# Substitutions in a nanobody against UPF0235 protein H5T33_03385

The target was UPF0235 protein H5T33_03385 from Candidatus Methanosuratincola, or possibly one domain of it. The site spanned helices, strands and adjoining loops.

Target sequence: MRETKEGLILEVLVKPNARRDSVSLEGDLVVVETRERAEQGKANLSVIKMLSKVLGVSTSSVAIVRGRFDRNKSILIRGTGREIVAKIEAR

Starting nanobody: QVQLVESGGGLVQPGGRLRLSCAASGFTSSIYSMQWYRQSPGTERELVAAIDIFFGFADYGDSVKGRFTISRDNAKTTVYLEMNSLKPEDTATYYCSAETEDGEYWGRGTQVTVSS

The predicted pose of the binder on its target:
Amino acid sequence: MRETKEGLILEVLVKPNARRDSVSLEGDLVVVETRERAEQGKANLSVIKMLSKVLGVSTSSVAIVRGRFDRNKSILIRGTGREIVAKIEAR
Amino acid sequence: QVQLVESGGGLVQPGGRLRLSCAASGFTSSIYSMQWYRQSPGTERELVAAIDIFFGFADYGDSVKGRFTISRDNAKTTVYLEMNSLKPEDTATYYCSAETEDGEYWGRGTQVTVSS
């Protein structure tokens, strides 16, 4: 993950078709499991909403920077730094 | 009334260019992203380009990278697709869609035909 002037960029791996929705951390990689299907774009809104909820930020602060068509995504959390990651570690 | 209205399609020669527009109106909930899809008869619908409405980050399908550019005008909630170096394979109906808090919405489509 990487701090920028605009906020924190997370590297995210999305696992669709999961049995449950979850957000976890594997080193610096954020792993998002979603019940949503793997079809193009269908998981993206779910990922944004799940990260918004876990991190306690508005959905308008969460944006997919790269990999909207891919399981491996770079996601910006506006206006924050690495300190927000503690909310993921609390599980 | 919620609407997505595409425009700018037409007939163009190979190597030509077109600009598609998609104007969103009547939405009461937030639009998170807007997309361009395309579909030719007998094929599956293909996601071409997408843009995040809040931040403007764009992404593209491999077949159009370097040739197409998606952009936005958030003041009007309008999204554009600049299509350069058009090929016969780009011939399709192009559809605009929007992902919102209330779900996904679609326009009626605009035809792009690339033929010599």

All structures and outcomes here came from computation, and none was measured experimentally. Numbering runs sequentially along each chain, without an antibody scheme.

Each design was compared with the working design, initially the starting nanobody, and its substitutions were carried forward only if favored. Substitutions came in groups, so none can take sole credit or blame.

## Tyr32His, Phe54Tyr, Phe55Asp

In CDR1, Tyr32 lay against target Leu45 and Thr59. In CDR2, Phe54 touched target Ser60, and Phe55 covered Ser60, Ser61, Ala63 and Arg78. The design was predicted to bind worse and could not be placed reliably. Trading a broad ring for a short carboxylate may have cost packing.

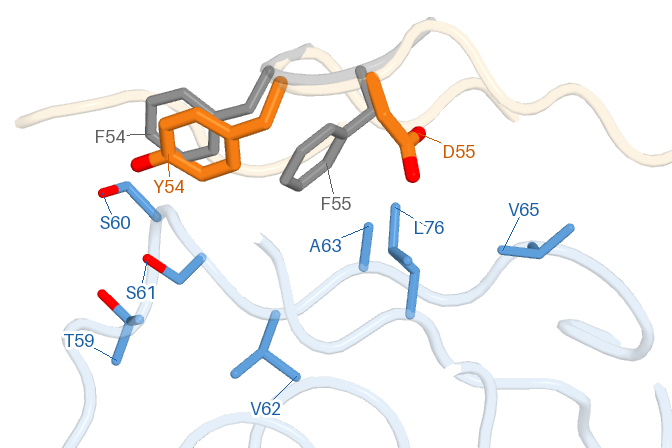
Phe55Asp and Phe54Tyr overlaid on the earlier pose near target Ser60 and Ala63, with old side chains gray, new ones orange and target residues blue. Only one of the repeated predictions is pictured each time, with dashes for its possible hydrogen bonds; the discussion ignores those that don't recur across predictions.

## Tyr32His, Glu99Gln

Tyr32 contacted target Leu45 and Thr59, while Glu99 in CDR3 grazed target Gly41 and Arg68. The calculation favored this pair, making it the working design.

The nanobody shifted, and His32 packed against and hydrogen-bonded to target Arg78. Phe54 and Phe55 left target Ser60, with Phe54 reaching Glu6 and Leu76. Gln99 made no consistent contact, so the imidazole's new polar interaction may have helped.

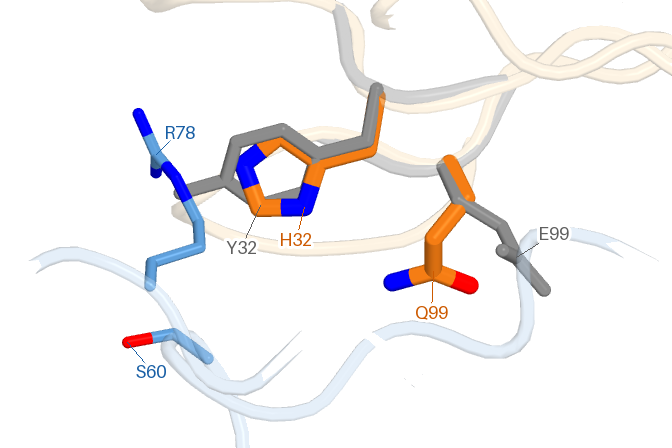
Tyr32His and Glu99Gln with target Ser60 and Arg78, the old binder overlaid on the new pose.

## His32Leu, Asp52Glu, Gln99Tyr

His32 was bonded to target Arg78, Asp52 in CDR2 touched target Val65, and Gln99 had no regular partner. These substitutions were predicted to strengthen binding and were kept.

In another shifted pose, Leu32 met target Thr59 and Glu52 met Ala63. Tyr99 lay against target Asn44 and Leu45 and hydrogen-bonded to the Gly41 backbone. Binder Tyr37 and Glu101 gained hydrogen bonds to target Gln40 and Lys49, respectively. Tyrosine offers both a flat packing surface and a hydroxyl, which plausibly suited the helix and adjacent loop.

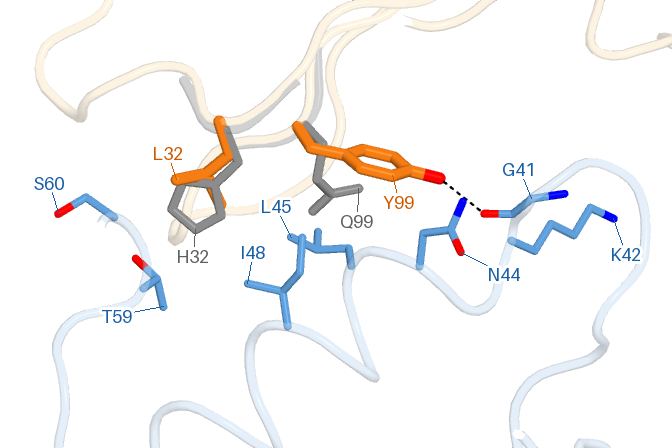
His32Leu and Gln99Tyr near target Gly41, Leu45 and Thr59, the old binder overlaid on the new pose.

## Phe55Tyr, Phe57Gln, Gly103Trp

Phe55 contacted target Glu6, Ala63, Leu76 and Arg78. Phe57 in CDR2 rested on target Val65, with a backbone hydrogen bond to Arg68, and Gly103 in CDR3 skimmed target Leu45 and Lys49. Predicted binding was much weaker, with no dependable pose. Polar glutamine was probably a poor partner for valine.

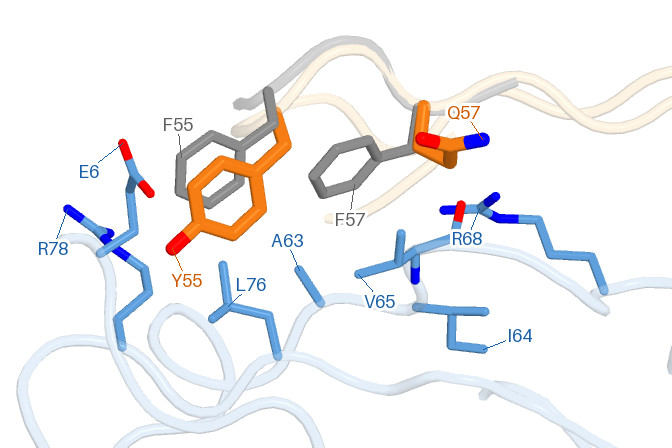
Phe55Tyr and Phe57Gln overlaid on the earlier pose near target Val65 and Leu76.

## Phe54Asn, Phe57Leu, Tyr99Gly

Phe54 leaned on target Arg78, Phe57 on Val65, and Tyr99 on Asn44 and Leu45. The calculation strongly disfavored the design and left its placement uncertain. Removing three rings likely sacrificed too much contact surface.

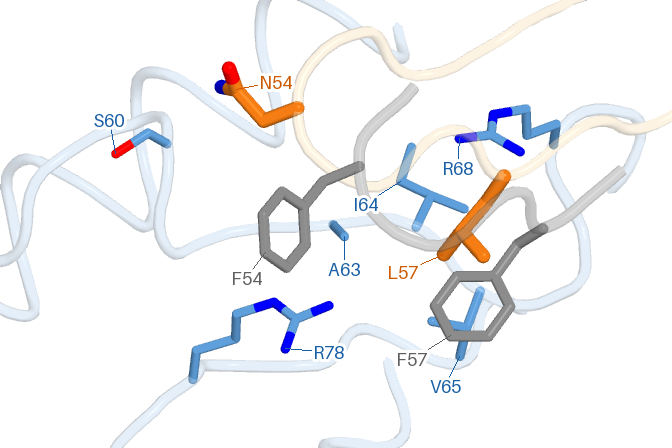
Phe57Leu and Phe54Asn near target Val65 and Arg78.

## Leu32His, Glu52Leu

Leu32 touched target Thr59, and Glu52 touched target Ala63. The pair was predicted to impair binding severely, and no clear pose emerged. Histidine had served in an earlier working design, so either its fit depended on the pose or losing the glutamate was costly.

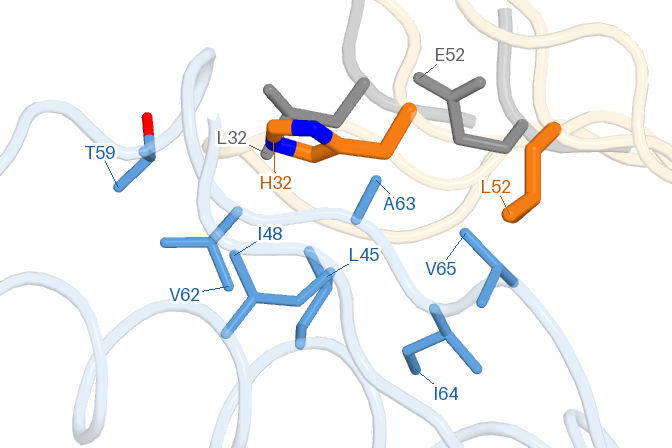
Leu32His and Glu52Leu near target Thr59 and Ala63.

## Ile51Ala, Phe54Met, Glu101Met

Ile51 in CDR2 brushed target Arg68, and Phe54 contacted Arg78. Glu101 in CDR3 hydrogen-bonded to target Thr59 and, through backbone, to Lys49. This design was predicted to bind far worse, without a settled orientation. Methionine probably could not replace the Thr59 bond, and shrinking Ile51 may have loosened CDR2.

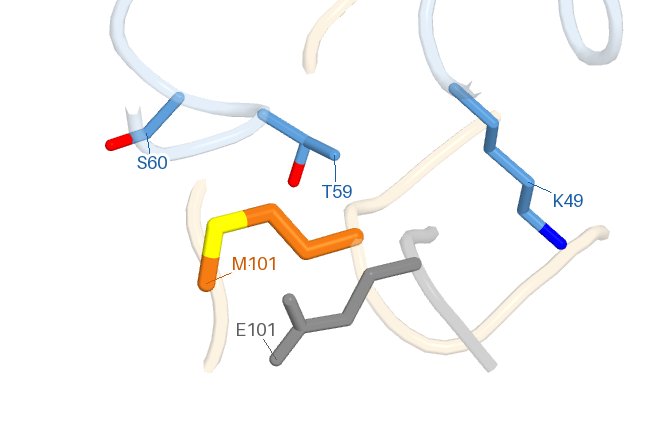
Glu101Met beside target Lys49 and Thr59.

## Glu52Gln, Phe57Val, Asp102Glu

Glu52 and Phe57 sat on target Ala63 and Val65, while Asp102 in CDR3 had no lasting contact. The substitutions were predicted to weaken binding greatly, leaving the pose unresolved. Valine, though hydrophobic, may have been too short to cover the strand.

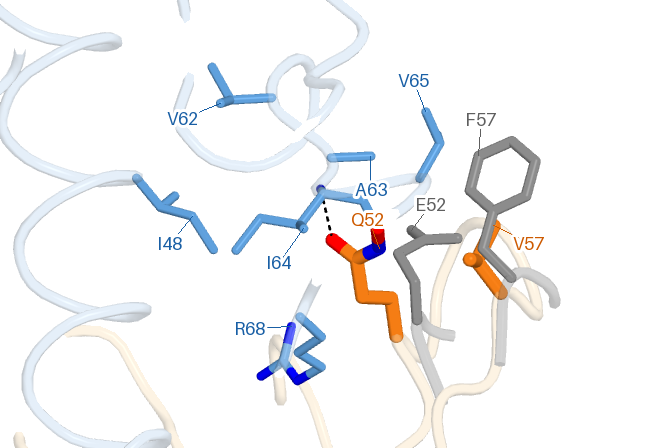
Glu52Gln and Phe57Val near target Ala63 and Val65.

## Glu52Met, Phe54Tyr, Tyr99His

Glu52 met target Ala63, Phe54 met Arg78, and Tyr99 bridged the Gly41 backbone and the neighboring helix. The design was heavily disfavored by the calculation, which found no reliable arrangement. Histidine's smaller ring may not have spanned that gap.

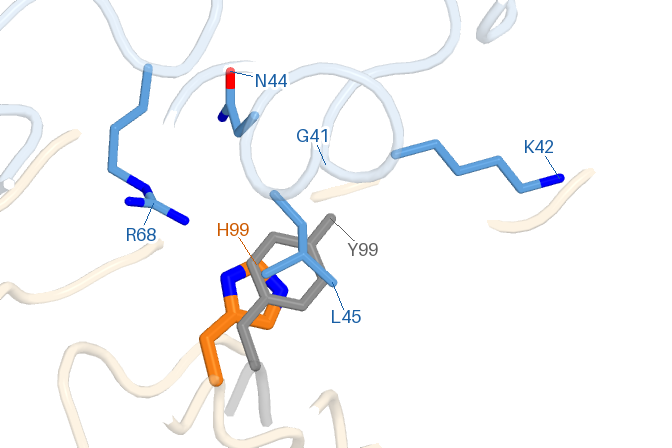
Tyr99His near target Gly41, Asn44 and Leu45.

## Ala50Gln, Tyr99Leu, Gly103Trp

Ala50 in CDR2 grazed target Arg68, Tyr99 lay on Asn44 and Leu45, and Gly103 approached Leu45 and Lys49. Much worse binding was predicted, and the pose was uncertain. Leucine lacked tyrosine's hydroxyl, and the two enlarged side chains may have caused crowding.

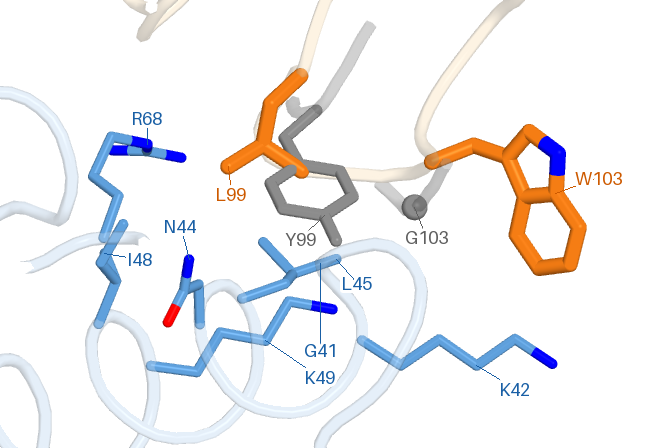
Tyr99Leu and Gly103Trp near target Leu45 and Lys49.

## Glu52Asp, Tyr99Lys

Glu52 contacted target Ala63, and Tyr99 engaged Gly41, Asn44 and Leu45. The calculation disfavored this pair by a wide margin and gave no trustworthy placement. Aspartate shortened the reach, while lysine presumably fitted poorly beside hydrophobic Leu45.

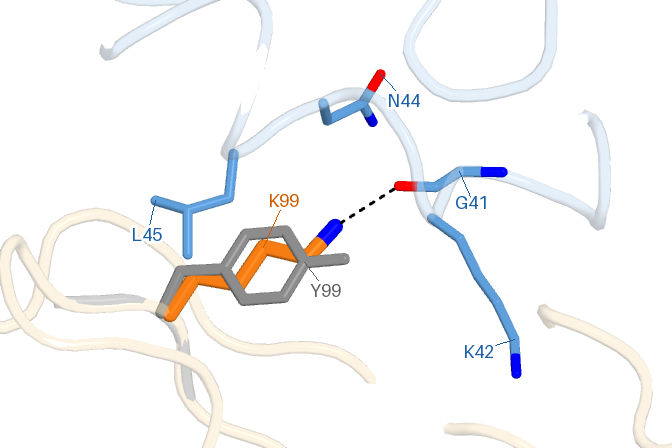
Tyr99Lys near target Asn44 and Leu45.

## Leu32Thr, Phe54Trp, Gly103Phe

Leu32 rested on target Thr59, Phe54 on Arg78, and Gly103 lay just within reach of Leu45 and Lys49. The design was predicted to bind much worse.

Thr32 lost steady contact, Trp54 stayed on target Arg78, and Phe103 remained marginal. Glu101 lost both hydrogen bonds, although binder Asp102 took over the one to target Lys49. The larger rings apparently added little to offset the lost hold on target Thr59.

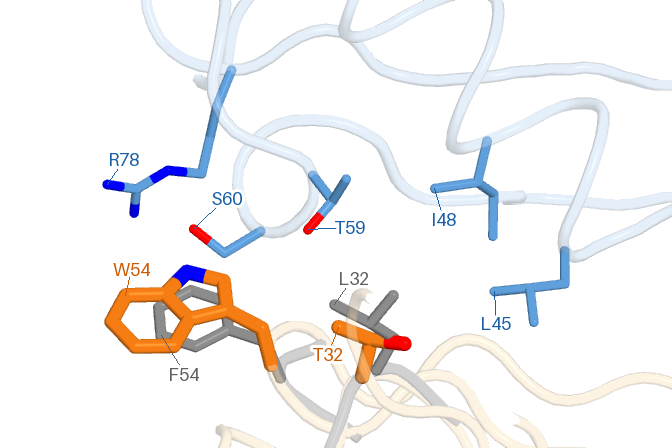
Leu32Thr and Phe54Trp near target Thr59 and Arg78.

## Glu52Trp, Phe57Trp, Glu101Thr

Glu52, Phe57 and Glu101 touched target Ala63, Val65 and Thr59, respectively. Replacing them was predicted to impair binding sharply, and no pose stood out. Two indoles may have crowded the strand, and threonine may have fallen short of target Thr59.

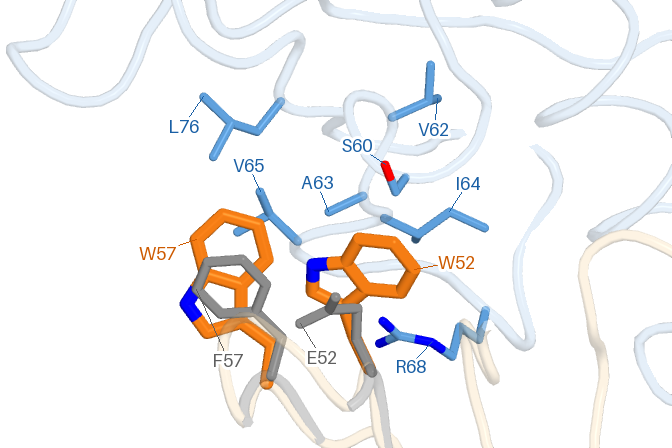
Phe57Trp and Glu52Trp overlaid on the earlier pose near target Ala63 and Val65.

## Phe57Glu, Tyr99Arg

Phe57 covered target Val65, and Tyr99 covered Asn44 and Leu45. The pair was strongly disfavored, with no convincing computed pose. Both substitutions put charges against hydrophobic surface, where shedding water was probably costly.

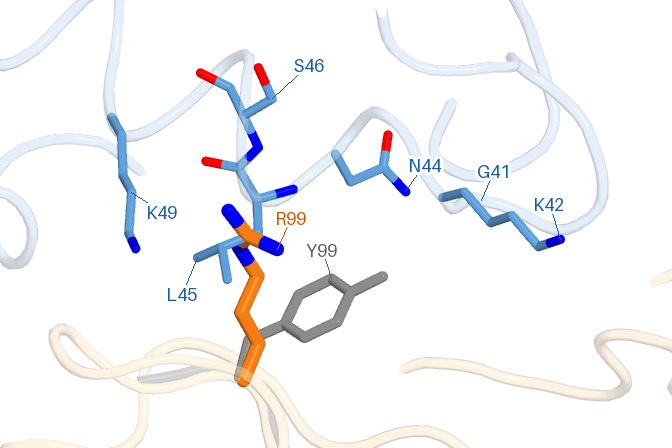
Tyr99Arg overlaid on the earlier pose near target Leu45 and Lys49.

## Phe54Thr, Phe55Glu, Thr100Asp

Phe54 and Phe55 both contacted target Arg78, with Phe55 also touching Glu6, Ala63 and Leu76. Thr100 in CDR3 brushed target Leu45 and Lys49. This design was predicted to bind better and became the working design.

Glu55 and the existing Glu52 both formed salt bridges with target Arg78, and Thr54 packed against it. Phe57 now covered target Ala63 and Leu76 as well as Val65. Tyr99 lost its Gly41 bond but gained target Ile48, while Asp100 only grazed Leu45.

Pairing the arginine's charge likely outweighed the lost rings. The earlier, disfavored Phe55Asp design had a shorter acid, different accompanying substitutions and a different parent pose, so it was no direct comparison.

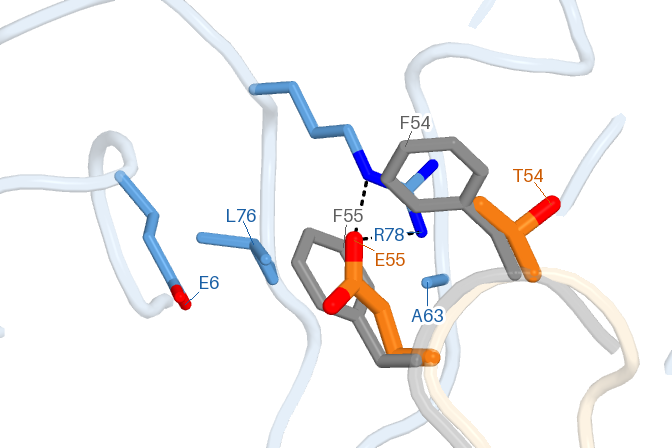
Phe55Glu and Phe54Thr near target Leu76 and Arg78.

## Phe57Gln, Asp100Tyr

Phe57 lay across target Ala63, Val65 and Leu76, while Asp100 hardly touched Leu45. The substitutions were predicted to weaken binding considerably, and the placement became unreliable. An amide probably could not replace a ring on that nonpolar patch.

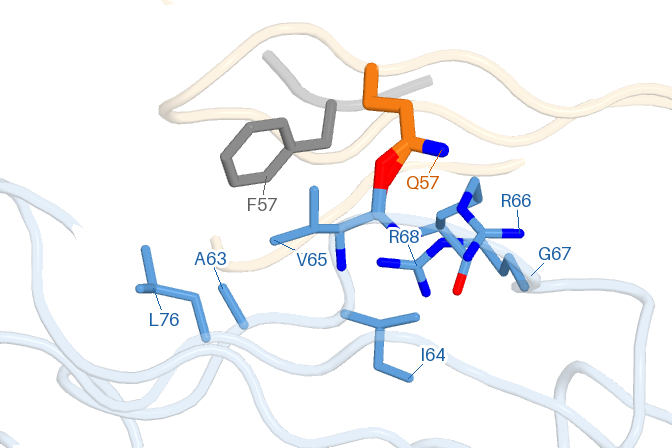
Phe57Gln near target Ala63, Val65 and Leu76.

## Phe57Ile, Tyr99Leu, Glu101Asp

Phe57 occupied the same patch, Tyr99 contacted target Leu45 and Ile48, and Glu101 bonded to Lys49 and Thr59. Far worse binding was predicted, with no well-defined pose. Each substitution kept the broad chemistry but reduced size, suggesting that shape and reach mattered too.

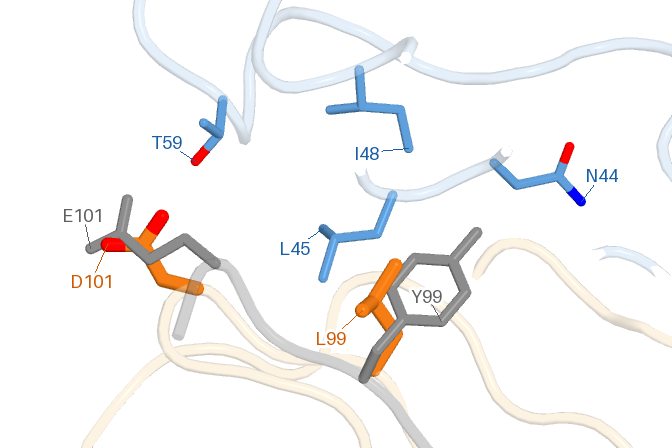
Glu101Asp and Tyr99Leu overlaid on the earlier pose near target Leu45 and Thr59.

## Thr54Tyr, Asp59Phe, Tyr99Trp

Thr54 touched target Arg78, and Tyr99 touched Leu45 and Ile48. Binder Asp59 in CDR2 hydrogen-bonded to the backbone of target Gly67 and Arg68 and formed a salt bridge with Arg68. The calculation strongly disfavored the design and could not settle on a pose. Phenylalanine could reproduce none of aspartate's polar interactions, a likely contributor.

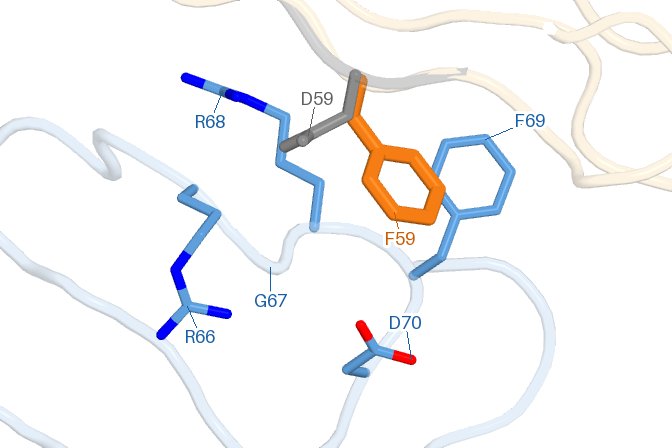
Asp59Phe overlaid on the earlier pose near target Gly67, Arg68 and Phe69.

## The final design and what the target wants

The best design carried Tyr32Leu, Asp52Glu, Phe54Thr, Phe55Glu, Glu99Tyr and Thr100Asp. It was predicted to bind far better than the starting nanobody, with moderate confidence in the modelled interface.

Final sequence: QVQLVESGGGLVQPGGRLRLSCAASGFTSSILSMQWYRQSPGTERELVAAIEITEGFADYGDSVKGRFTISRDNAKTTVYLEMNSLKPEDTATYYCSAYDEDGEYWGRGTQVTVSS

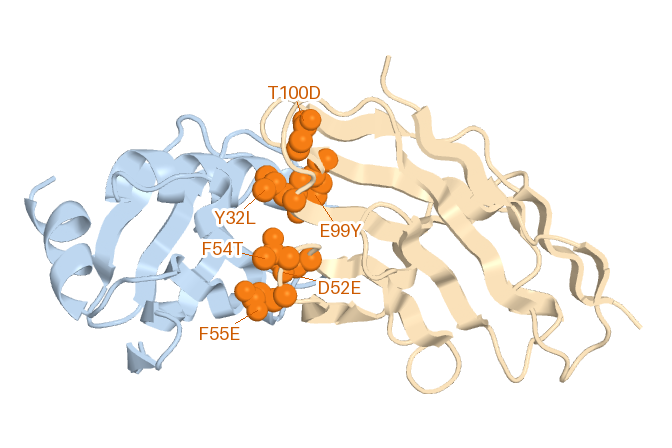
The final complex, with the target pale blue, the binder pale orange and side chains differing from the start as orange spheres.

The predictions favored acids facing the target's arginines: binder Glu52 and Glu55 at Arg78, with small Thr54 alongside, and binder Asp59 at Arg68 and its loop backbone. They favored aromatic rings on the nonpolar patches, with Phe57 over target Ala63, Val65 and Leu76, and Tyr99 over target Leu45 and Ile48.

Binder Leu32 supplied packing at target Thr59 and Ser60, while Glu101 supplied hydrogen bonds to Thr59 and Lys49. Framework Tyr37 and Leu47, never varied, held target Gln40.

With the caveat that no substitution was tested alone, the predictions argued against removing or shortening those acids, or adding a bulky ring at binder position 103. They also disfavored every design that replaced Phe57 or Tyr99, whether with a charged, polar, smaller or larger side chain.